The starting design is a 118-residue nanobody that the predictions cannot place with any confidence on its target, an AMP-activated protein kinase glycogen-binding domain-containing protein from Victivallales. Every structure and outcome described here is computed, not measured.

Target sequence: MRRRIMAGKNMTKTNRPIRRRVTFLLEDEPGKVVAVAGSFNDWLPDKQLVDKNGDGIYTGTMMLEPGVYEYKFVINGEWKIDERNPNFVPNDIGSLNSVLELESK

Starting nanobody: EVQLVESGGGLVQPGRSLTLSCAASGFTVDDYDMGWYRQAPGKQRELVAAIAGGVIYYADSVKGRFTISRDNAKNSIYLQMNSLRPEDTALYYCAANRVKPRSISTYWGQGTQVTVSS

Here is the predicted structure of the unmutated complex.
């Protein structure tokens, strides 16, 4: 069961983290189905990256609270690290996850 | 001060082999996740191979031809590159990264050029 976050008039008094815009970018061949999955979306590949120009540059943007996230790209169903991102950690299944850090401010 | 120094690059013919070395100072290579990256002219830098804890990773384009290894006594990592192809031509970088709960540290070497050409 998913809970909706209800907006409140006094949110500025609750010291809530300011969410940051994050753009994911993958360079690959045109014509692929690309999504990103990670700790931010329960590892569900439901955030699509789109090749707007048909040149194999897939992008997608989401708003995330500050923190450290792990993620992978899902490219035609195949799970891969973000090879442009120098930050990675080992995972429990014998591969690597890419790491995204968003600073709190 | 952290330093990573790559060596072993050069000009070789297709089908030949090279071994790249990366000597680290200021930290112990066993304590970091280590990787080799490459960047060809006009292309984005890409991960080639990594060694992180008990995990070894290779990019699909080099799997079966390249081998990453770590020598803790020399505080170094290596990339053995066999069956080299012209598309392996790039500037090769050693990188170290360490992810902690509140910080990520990434260090890069200066790079060593590998050119595969007839």

Residues are numbered sequentially along each chain, not by an antibody scheme. Each round makes replacements in the parent, meaning the best nanobody so far, and is ranked against it.

## Round 1: positions 33 and 59

The nanobody gets asparagine in place of Asp33 in CDR1 and lysine in place of Ala59 in CDR2. Without a reliable pose, neither old residue has assignable contacts. The variant ranks far higher and becomes the parent.

Asn33 lies against target Phe88 and hydrogen-bonds to its backbone, while Lys59 forms a salt bridge with target Glu83. Removing a charge beside an aromatic ring and adding a complementary charge elsewhere could both help, but their shares cannot be separated.

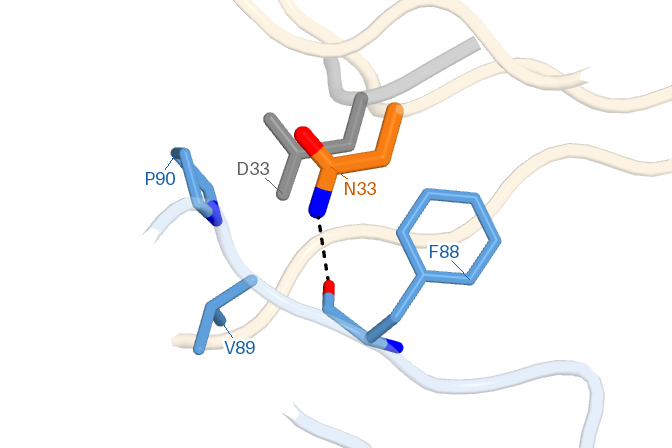
Asparagine (orange) in place of Asp33 (gray), with target Phe88, Val89 and Pro90 in blue. Dashes in these pictures mark polar contacts in a single prediction; the description keeps to bonds found in a majority of the models.

## Round 2: positions 55 and 102

Tyrosine goes in place of both Val55 and Arg102. In CDR2, Val55 nestles against target Pro90, Gly94, Ser95 and Leu96, while Arg102 in CDR3 grazes target Glu101. This ranks far lower.

Tyr55 keeps only target Gly94, and Tyr102 finds no lasting partner. The patch may suit a compact side chain better than a ring, though either replacement could be responsible.

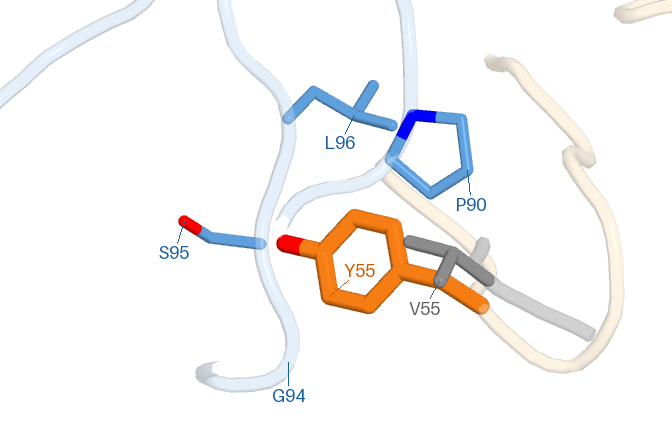
Tyrosine in place of Val55, with target Pro90, Gly94, Ser95 and Leu96.

## Round 3: position 106

Next is lysine in place of Thr106, a CDR3 residue that rests on target Pro86 and hydrogen-bonds to target Asn87. The design ranks lower.

Lys106 only brushes Asn87. Its long side chain probably carries the polar group too far out to keep the bond.

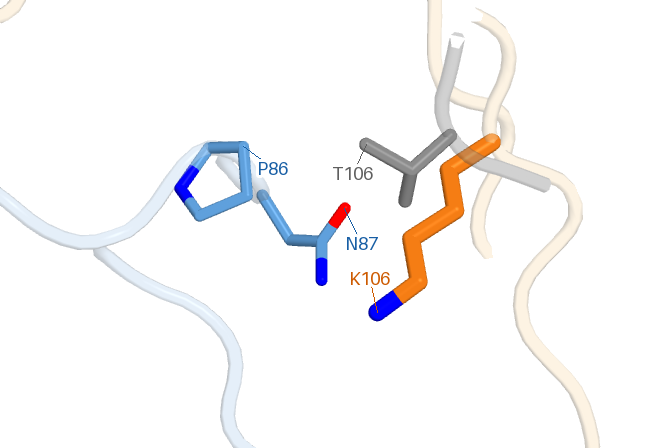
Lysine in place of Thr106, beside target Pro86 and Asn87.

## Round 4: positions 52 and 57

CDR2 takes tryptophan in place of both Ala52 and Tyr57. Ala52 touches target Phe88 and Pro90, and Tyr57 lies on target Ile81 and Leu96 while hydrogen-bonding to Glu83. The pair ranks far lower.

No dependable pose remains. Two bulky rings plausibly overcrowd a closely fitting surface.

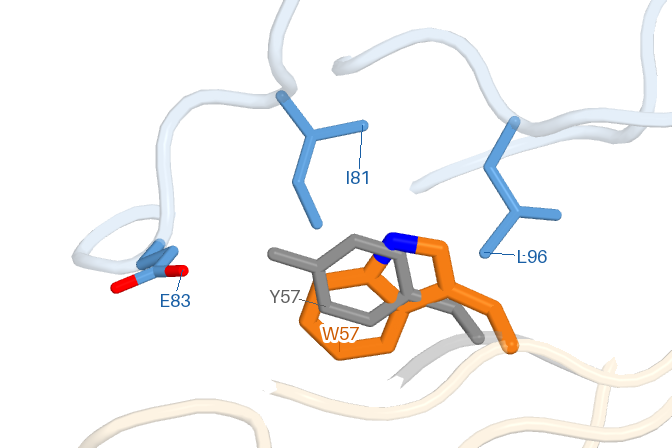
Tryptophan in place of Tyr57, with target Ile81, Glu83 and Leu96.

## Round 5: position 33

This round puts leucine in place of Asn33, which contacts target Phe88 and bonds to its backbone. It ranks far lower than the parent.

The pose becomes uncertain. Leucine is similar in size, but its side chain cannot hydrogen-bond, which suggests that the polar link helps anchor the nanobody.

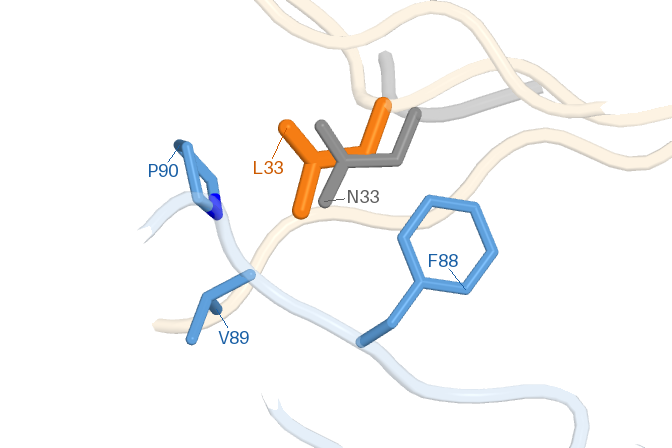
Leucine in place of Asn33, near target Phe88, Val89 and Pro90.

## Round 6: positions 59 and 97

The replacements are tyrosine in place of Lys59, the salt-bridge partner of target Glu83, and isoleucine in place of Asn97, a CDR3 residue that bonds to the target's Pro86 backbone and touches Asn87. The ranking hardly moves, and the parent stays.

Tyr59 rests on target Glu83, Ile97 meets target Phe88, and nanobody Ile104 gains a backbone hydrogen bond to target Glu101. These contacts may offset the lost polar ones.

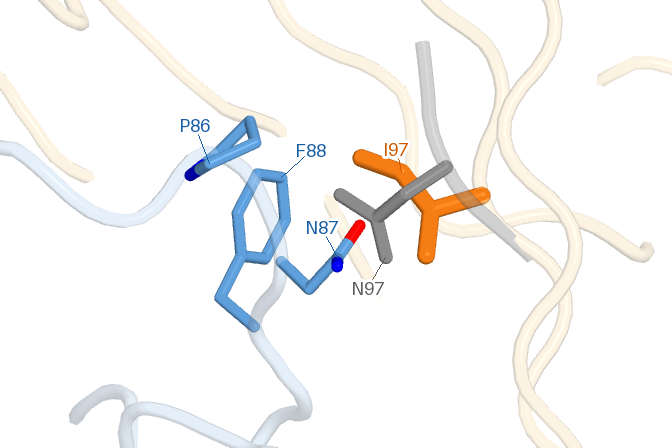
Isoleucine in place of Asn97, with target Pro86, Asn87 and Phe88.

## Round 7: position 99

Phenylalanine goes in place of CDR3's Val99, which sits against target Val89 and the target's own Val99. The result ranks lower.

The ring keeps both partners and adds target Val68, but nanobody Ala52 loses target Phe88 and nanobody Asn97 stops packing against target Asn87. The extra bulk seems to disturb the fit nearby.

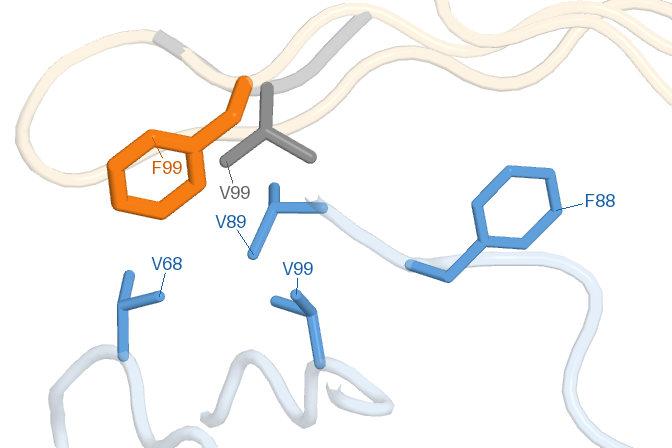
Phenylalanine in place of nanobody Val99, with target Val68, Phe88, Val89 and Val99.

## Round 8: position 104

CDR3 receives valine in place of Ile104, which leans on target Asn87 and Glu101. This ranks higher and is carried forward.

Val104 holds both contacts and also meets target Val68. Being one carbon smaller but still branched and hydrophobic may let it settle more snugly.

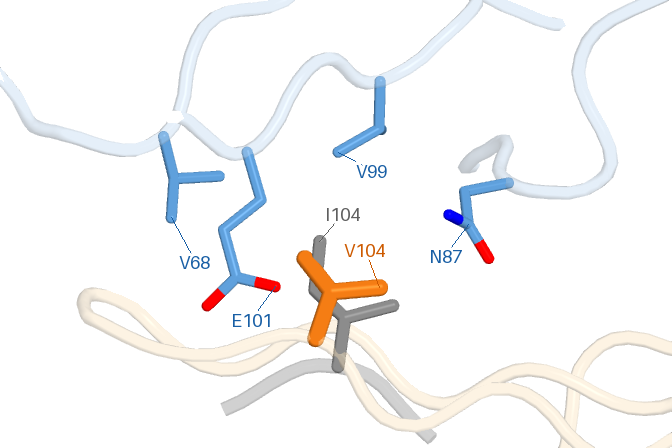
Valine in place of Ile104, among target Val68, Asn87, Val99 and Glu101.

## Round 9: positions 34 and 59

Valine in place of Met34, a CDR1 residue that skims target Phe88, comes with tyrosine in place of Lys59, which pairs with target Glu83. Together they rank far lower.

Val34 remains marginal, Tyr59 touches Glu83 without a salt bridge, and framework Tyr37 loses its bond to the target's Asn85 backbone. Tyr59 is tolerated alongside Ile97 in round 6, so the cost may come from altered core packing at position 34, an uncompensated loss of charge, or both.

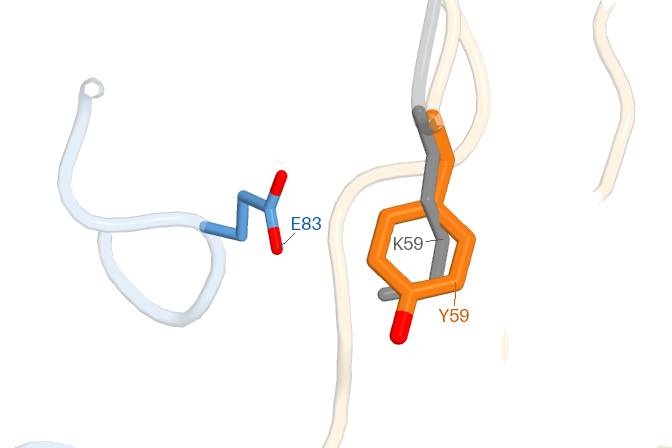
Tyrosine in place of Lys59, next to target Glu83.

## Round 10: positions 33 and 99

This variant has lysine in place of Asn33, the partner of target Phe88, and tryptophan in place of Val99, which contacts target Val89 and Val99. It ranks far lower.

Lys33 keeps the Phe88 contacts and adds a bond to target Asn87, while Trp99 trades both valines for target Pro90. Nanobody Tyr37 and Asn97 lose hydrogen bonds to the target backbone, so the larger residues may be displacing their neighbours.

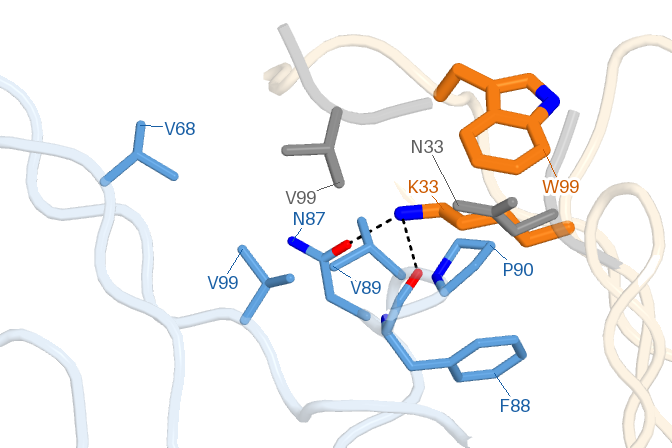
Lysine in place of Asn33 and tryptophan in place of Val99, with target Asn87, Phe88, Val89, Pro90 and Val99.

## Round 11: positions 33 and 57

Tryptophan in place of Asn33 is paired with methionine in place of Tyr57. The old residues hydrogen-bond to target Phe88 and Glu83 respectively, and Tyr57 also covers target Ile81 and Leu96. The combination ranks lower.

Trp33 spreads over target Phe88, Val89 and Pro90, and Met57 over target Ile81, Ser95 and Leu96. Both hydrogen bonds disappear, and broader packing apparently does not repay them.

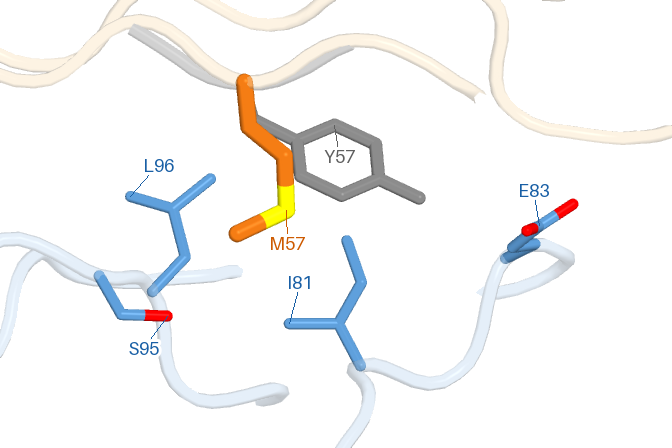
Methionine in place of Tyr57, with target Ile81, Glu83, Ser95 and Leu96.

## Round 12: positions 103 and 104

CDR3 gets tyrosine in place of Ser103 and asparagine in place of Val104. Ser103 grazes target Val68 and Glu101, whereas Val104 sits against both and target Asn87. The design ranks far lower.

Tyr103 has no stable contact, and Asn104 only just reaches Glu101. Lost hydrophobic packing at 104 is a likely contributor, though this pair does not isolate it.

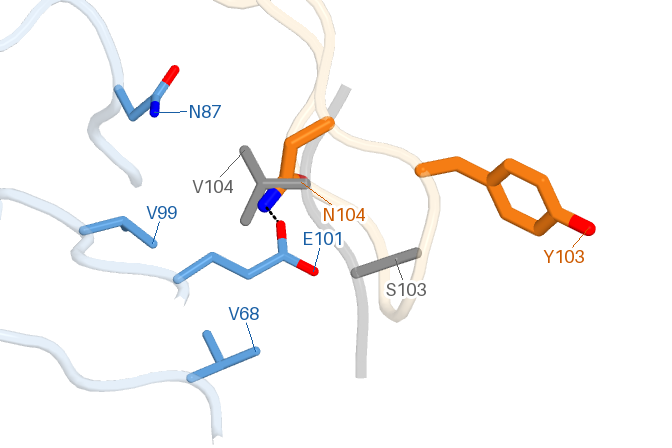
Asparagine in place of Val104 and tyrosine in place of Ser103, with target Val68, Asn87, Val99 and Glu101.

## Round 13: position 106

Asparagine goes in place of Thr106, which touches target Pro86 and bonds to target Asn87. The variant ranks about level with the parent and is not kept.

Asn106 gives up the Pro86 contact but preserves the hydrogen bond, suggesting that the bond matters more.

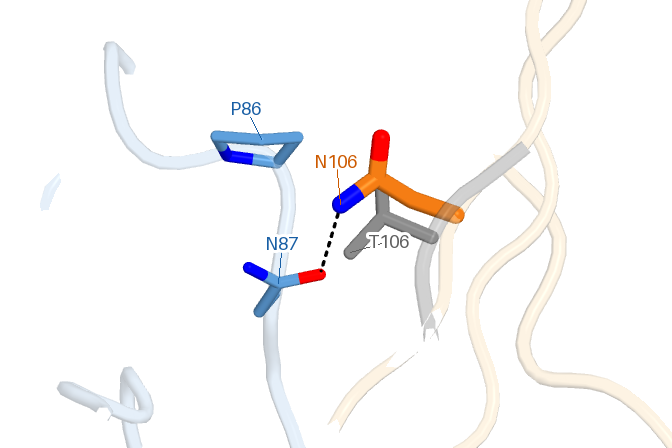
Asparagine in place of Thr106, beside target Pro86 and Asn87.

## Round 14: position 102

The replacement is serine in place of Arg102, which makes only glancing contact with target Val68 and Glu101. The rank is essentially unchanged, so arginine stays.

Ser102 touches the same pair just as lightly. In this parent, the long charged side chain seems to add little.

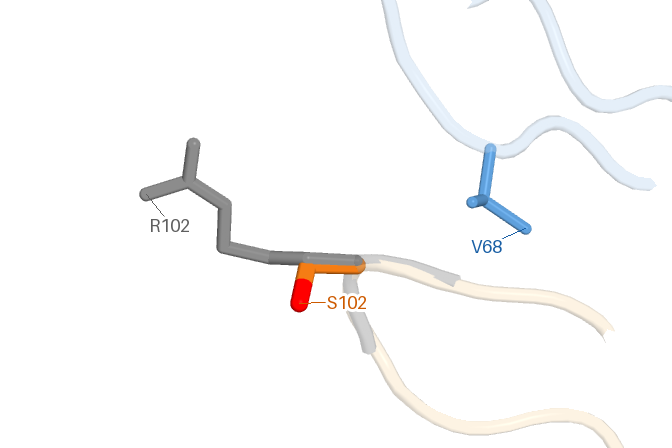
Serine in place of Arg102, near target Val68.

## Round 15: position 104

Here alanine stands in place of Val104, which fits against target Val68, Asn87 and Glu101. A far lower ranking follows.

Ala104 retains only a faint contact with Glu101, and framework Tyr37 loses its bonds to the target backbone at Asn85 and Pro86. A methyl group is probably too small to fill this spot and steady the pose.

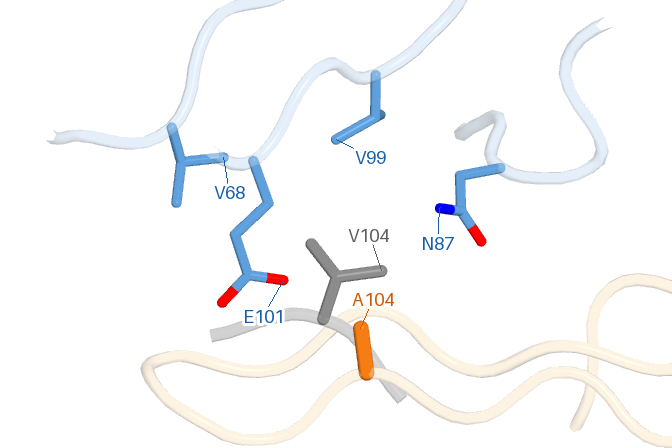
Alanine in place of Val104, among target Val68, Asn87, Val99 and Glu101.

## Round 16: position 103

This round tries aspartate in place of Ser103, on the fringe of target Val68 and Glu101. It ranks lower.

Asp103 brushes only Glu101. Repulsion between the two acids is possible, but such slight contacts do not settle the cause.

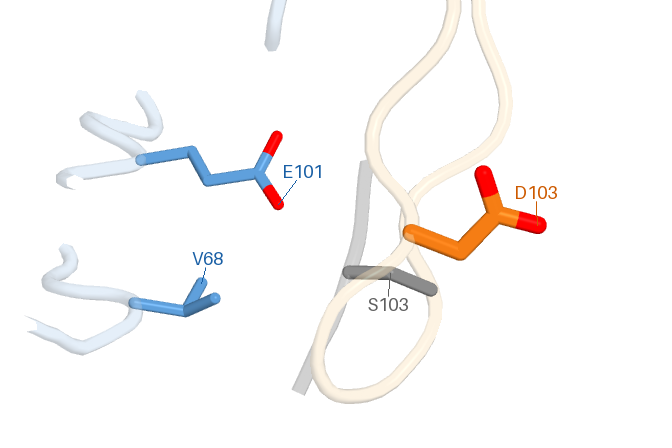
Aspartate in place of Ser103, with target Val68 and Glu101.

## Round 17: position 106

Isoleucine goes in place of Thr106, the neighbour of target Pro86 and hydrogen-bond partner of target Asn87. The variant ranks lower than the parent.

Ile106 keeps the packing on Pro86 but has no hydroxyl for the bond. Together with the lysine and asparagine variants, this points to the Asn87 bond as the position's main contribution.

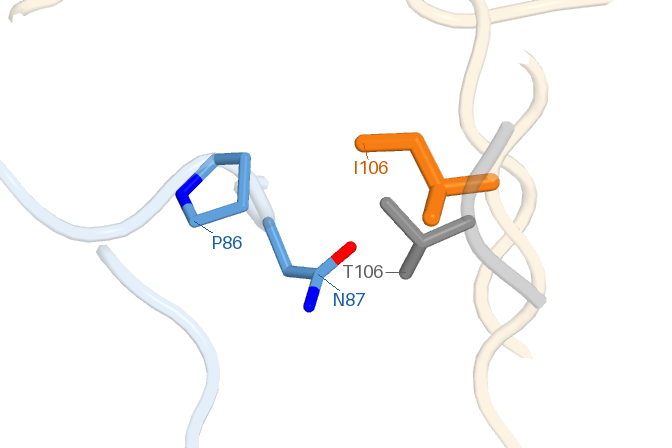
Isoleucine in place of Thr106, beside target Pro86 and Asn87.

## Round 18: positions 101 and 106

CDR3 takes glycine in place of Pro101, which skims target Val68, and asparagine in place of Thr106, which contacts target Pro86 and Asn87. The pair ranks higher and becomes the parent.

Gly101 still hardly meets Val68, and Asn106 bonds to Asn87. Nanobody Asn97 gains a bond to the target's Phe88 backbone, although nanobody Tyr37 loses one to target Asn85. Since Asn106 alone is neutral in round 13, glycine probably helps, by itself or in combination, perhaps by letting the loop relax.

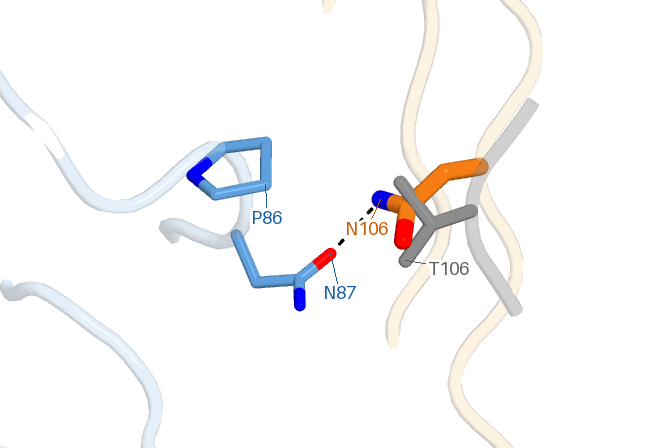
Asparagine in place of Thr106, with target Pro86 and Asn87.

## Round 19: position 105

Glycine goes in place of Ser105, a CDR3 residue in light contact with target Asn87. This ranks lower, and serine stays.

Gly105 touches Asn87 just as faintly, so the contacts do not explain the drop. Extra flexibility may be costly at this point in the loop.

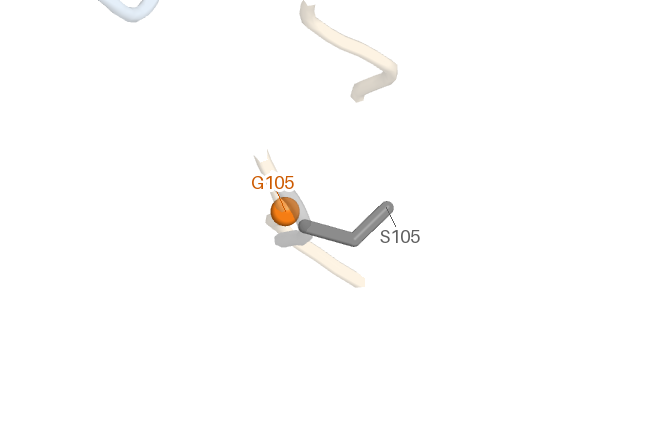
Glycine in place of Ser105, with no target residue near enough to draw.

## The resulting design

The best design overall comes from round 18. It differs from the start by Asn33, Lys59, Gly101, Val104 and Asn106, ranks far higher than it, and has a confidently predicted interface.

Final nanobody: EVQLVESGGGLVQPGRSLTLSCAASGFTVDDYNMGWYRQAPGKQRELVAAIAGGVIYYKDSVKGRFTISRDNAKNSIYLQMNSLRPEDTALYYCAANRVKGRSVSNYWGQGTQVTVSS

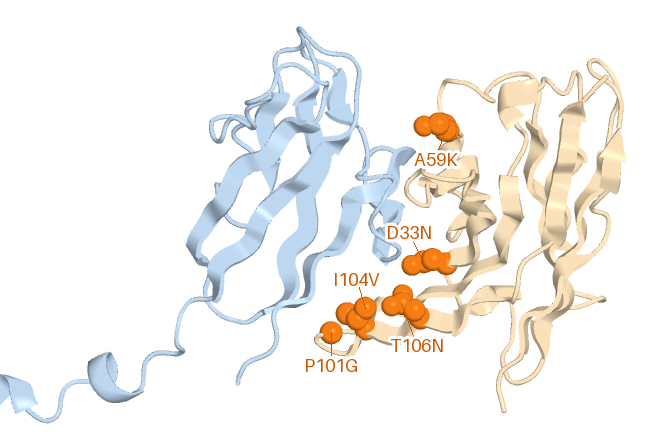
The whole final complex, with the target pale blue, the nanobody pale orange and side chains that differ from the start as orange spheres.

## What this target wants

The predictions favor a binder that hydrogen-bonds along the target's Pro86 to Phe88 stretch. Nanobody Asn33, Tyr37 and Asn97 engage its backbone, and a short polar residue at 106, threonine or asparagine, reaches target Asn87. Nearby, target Glu83 takes a hydrogen bond from nanobody Tyr57 and a salt bridge from Lys59, although one paired variant manages without that bridge.

Around this polar center, the models prefer compact hydrophobic side chains on the nanobody: valine at 99 and 104 and, on evidence from paired replacements only, Ala52 and Val55. Glycine is favored at 101 alongside Asn106, and position 102 accepts either arginine or serine.

The predictions argue against large aromatics at those compact positions, against losing the hydrogen bond at 33 or 106, and against alanine at 104, aspartate at 103 or glycine at 105. A side chain that touches more of this target often ranks lower when the surrounding fit suffers.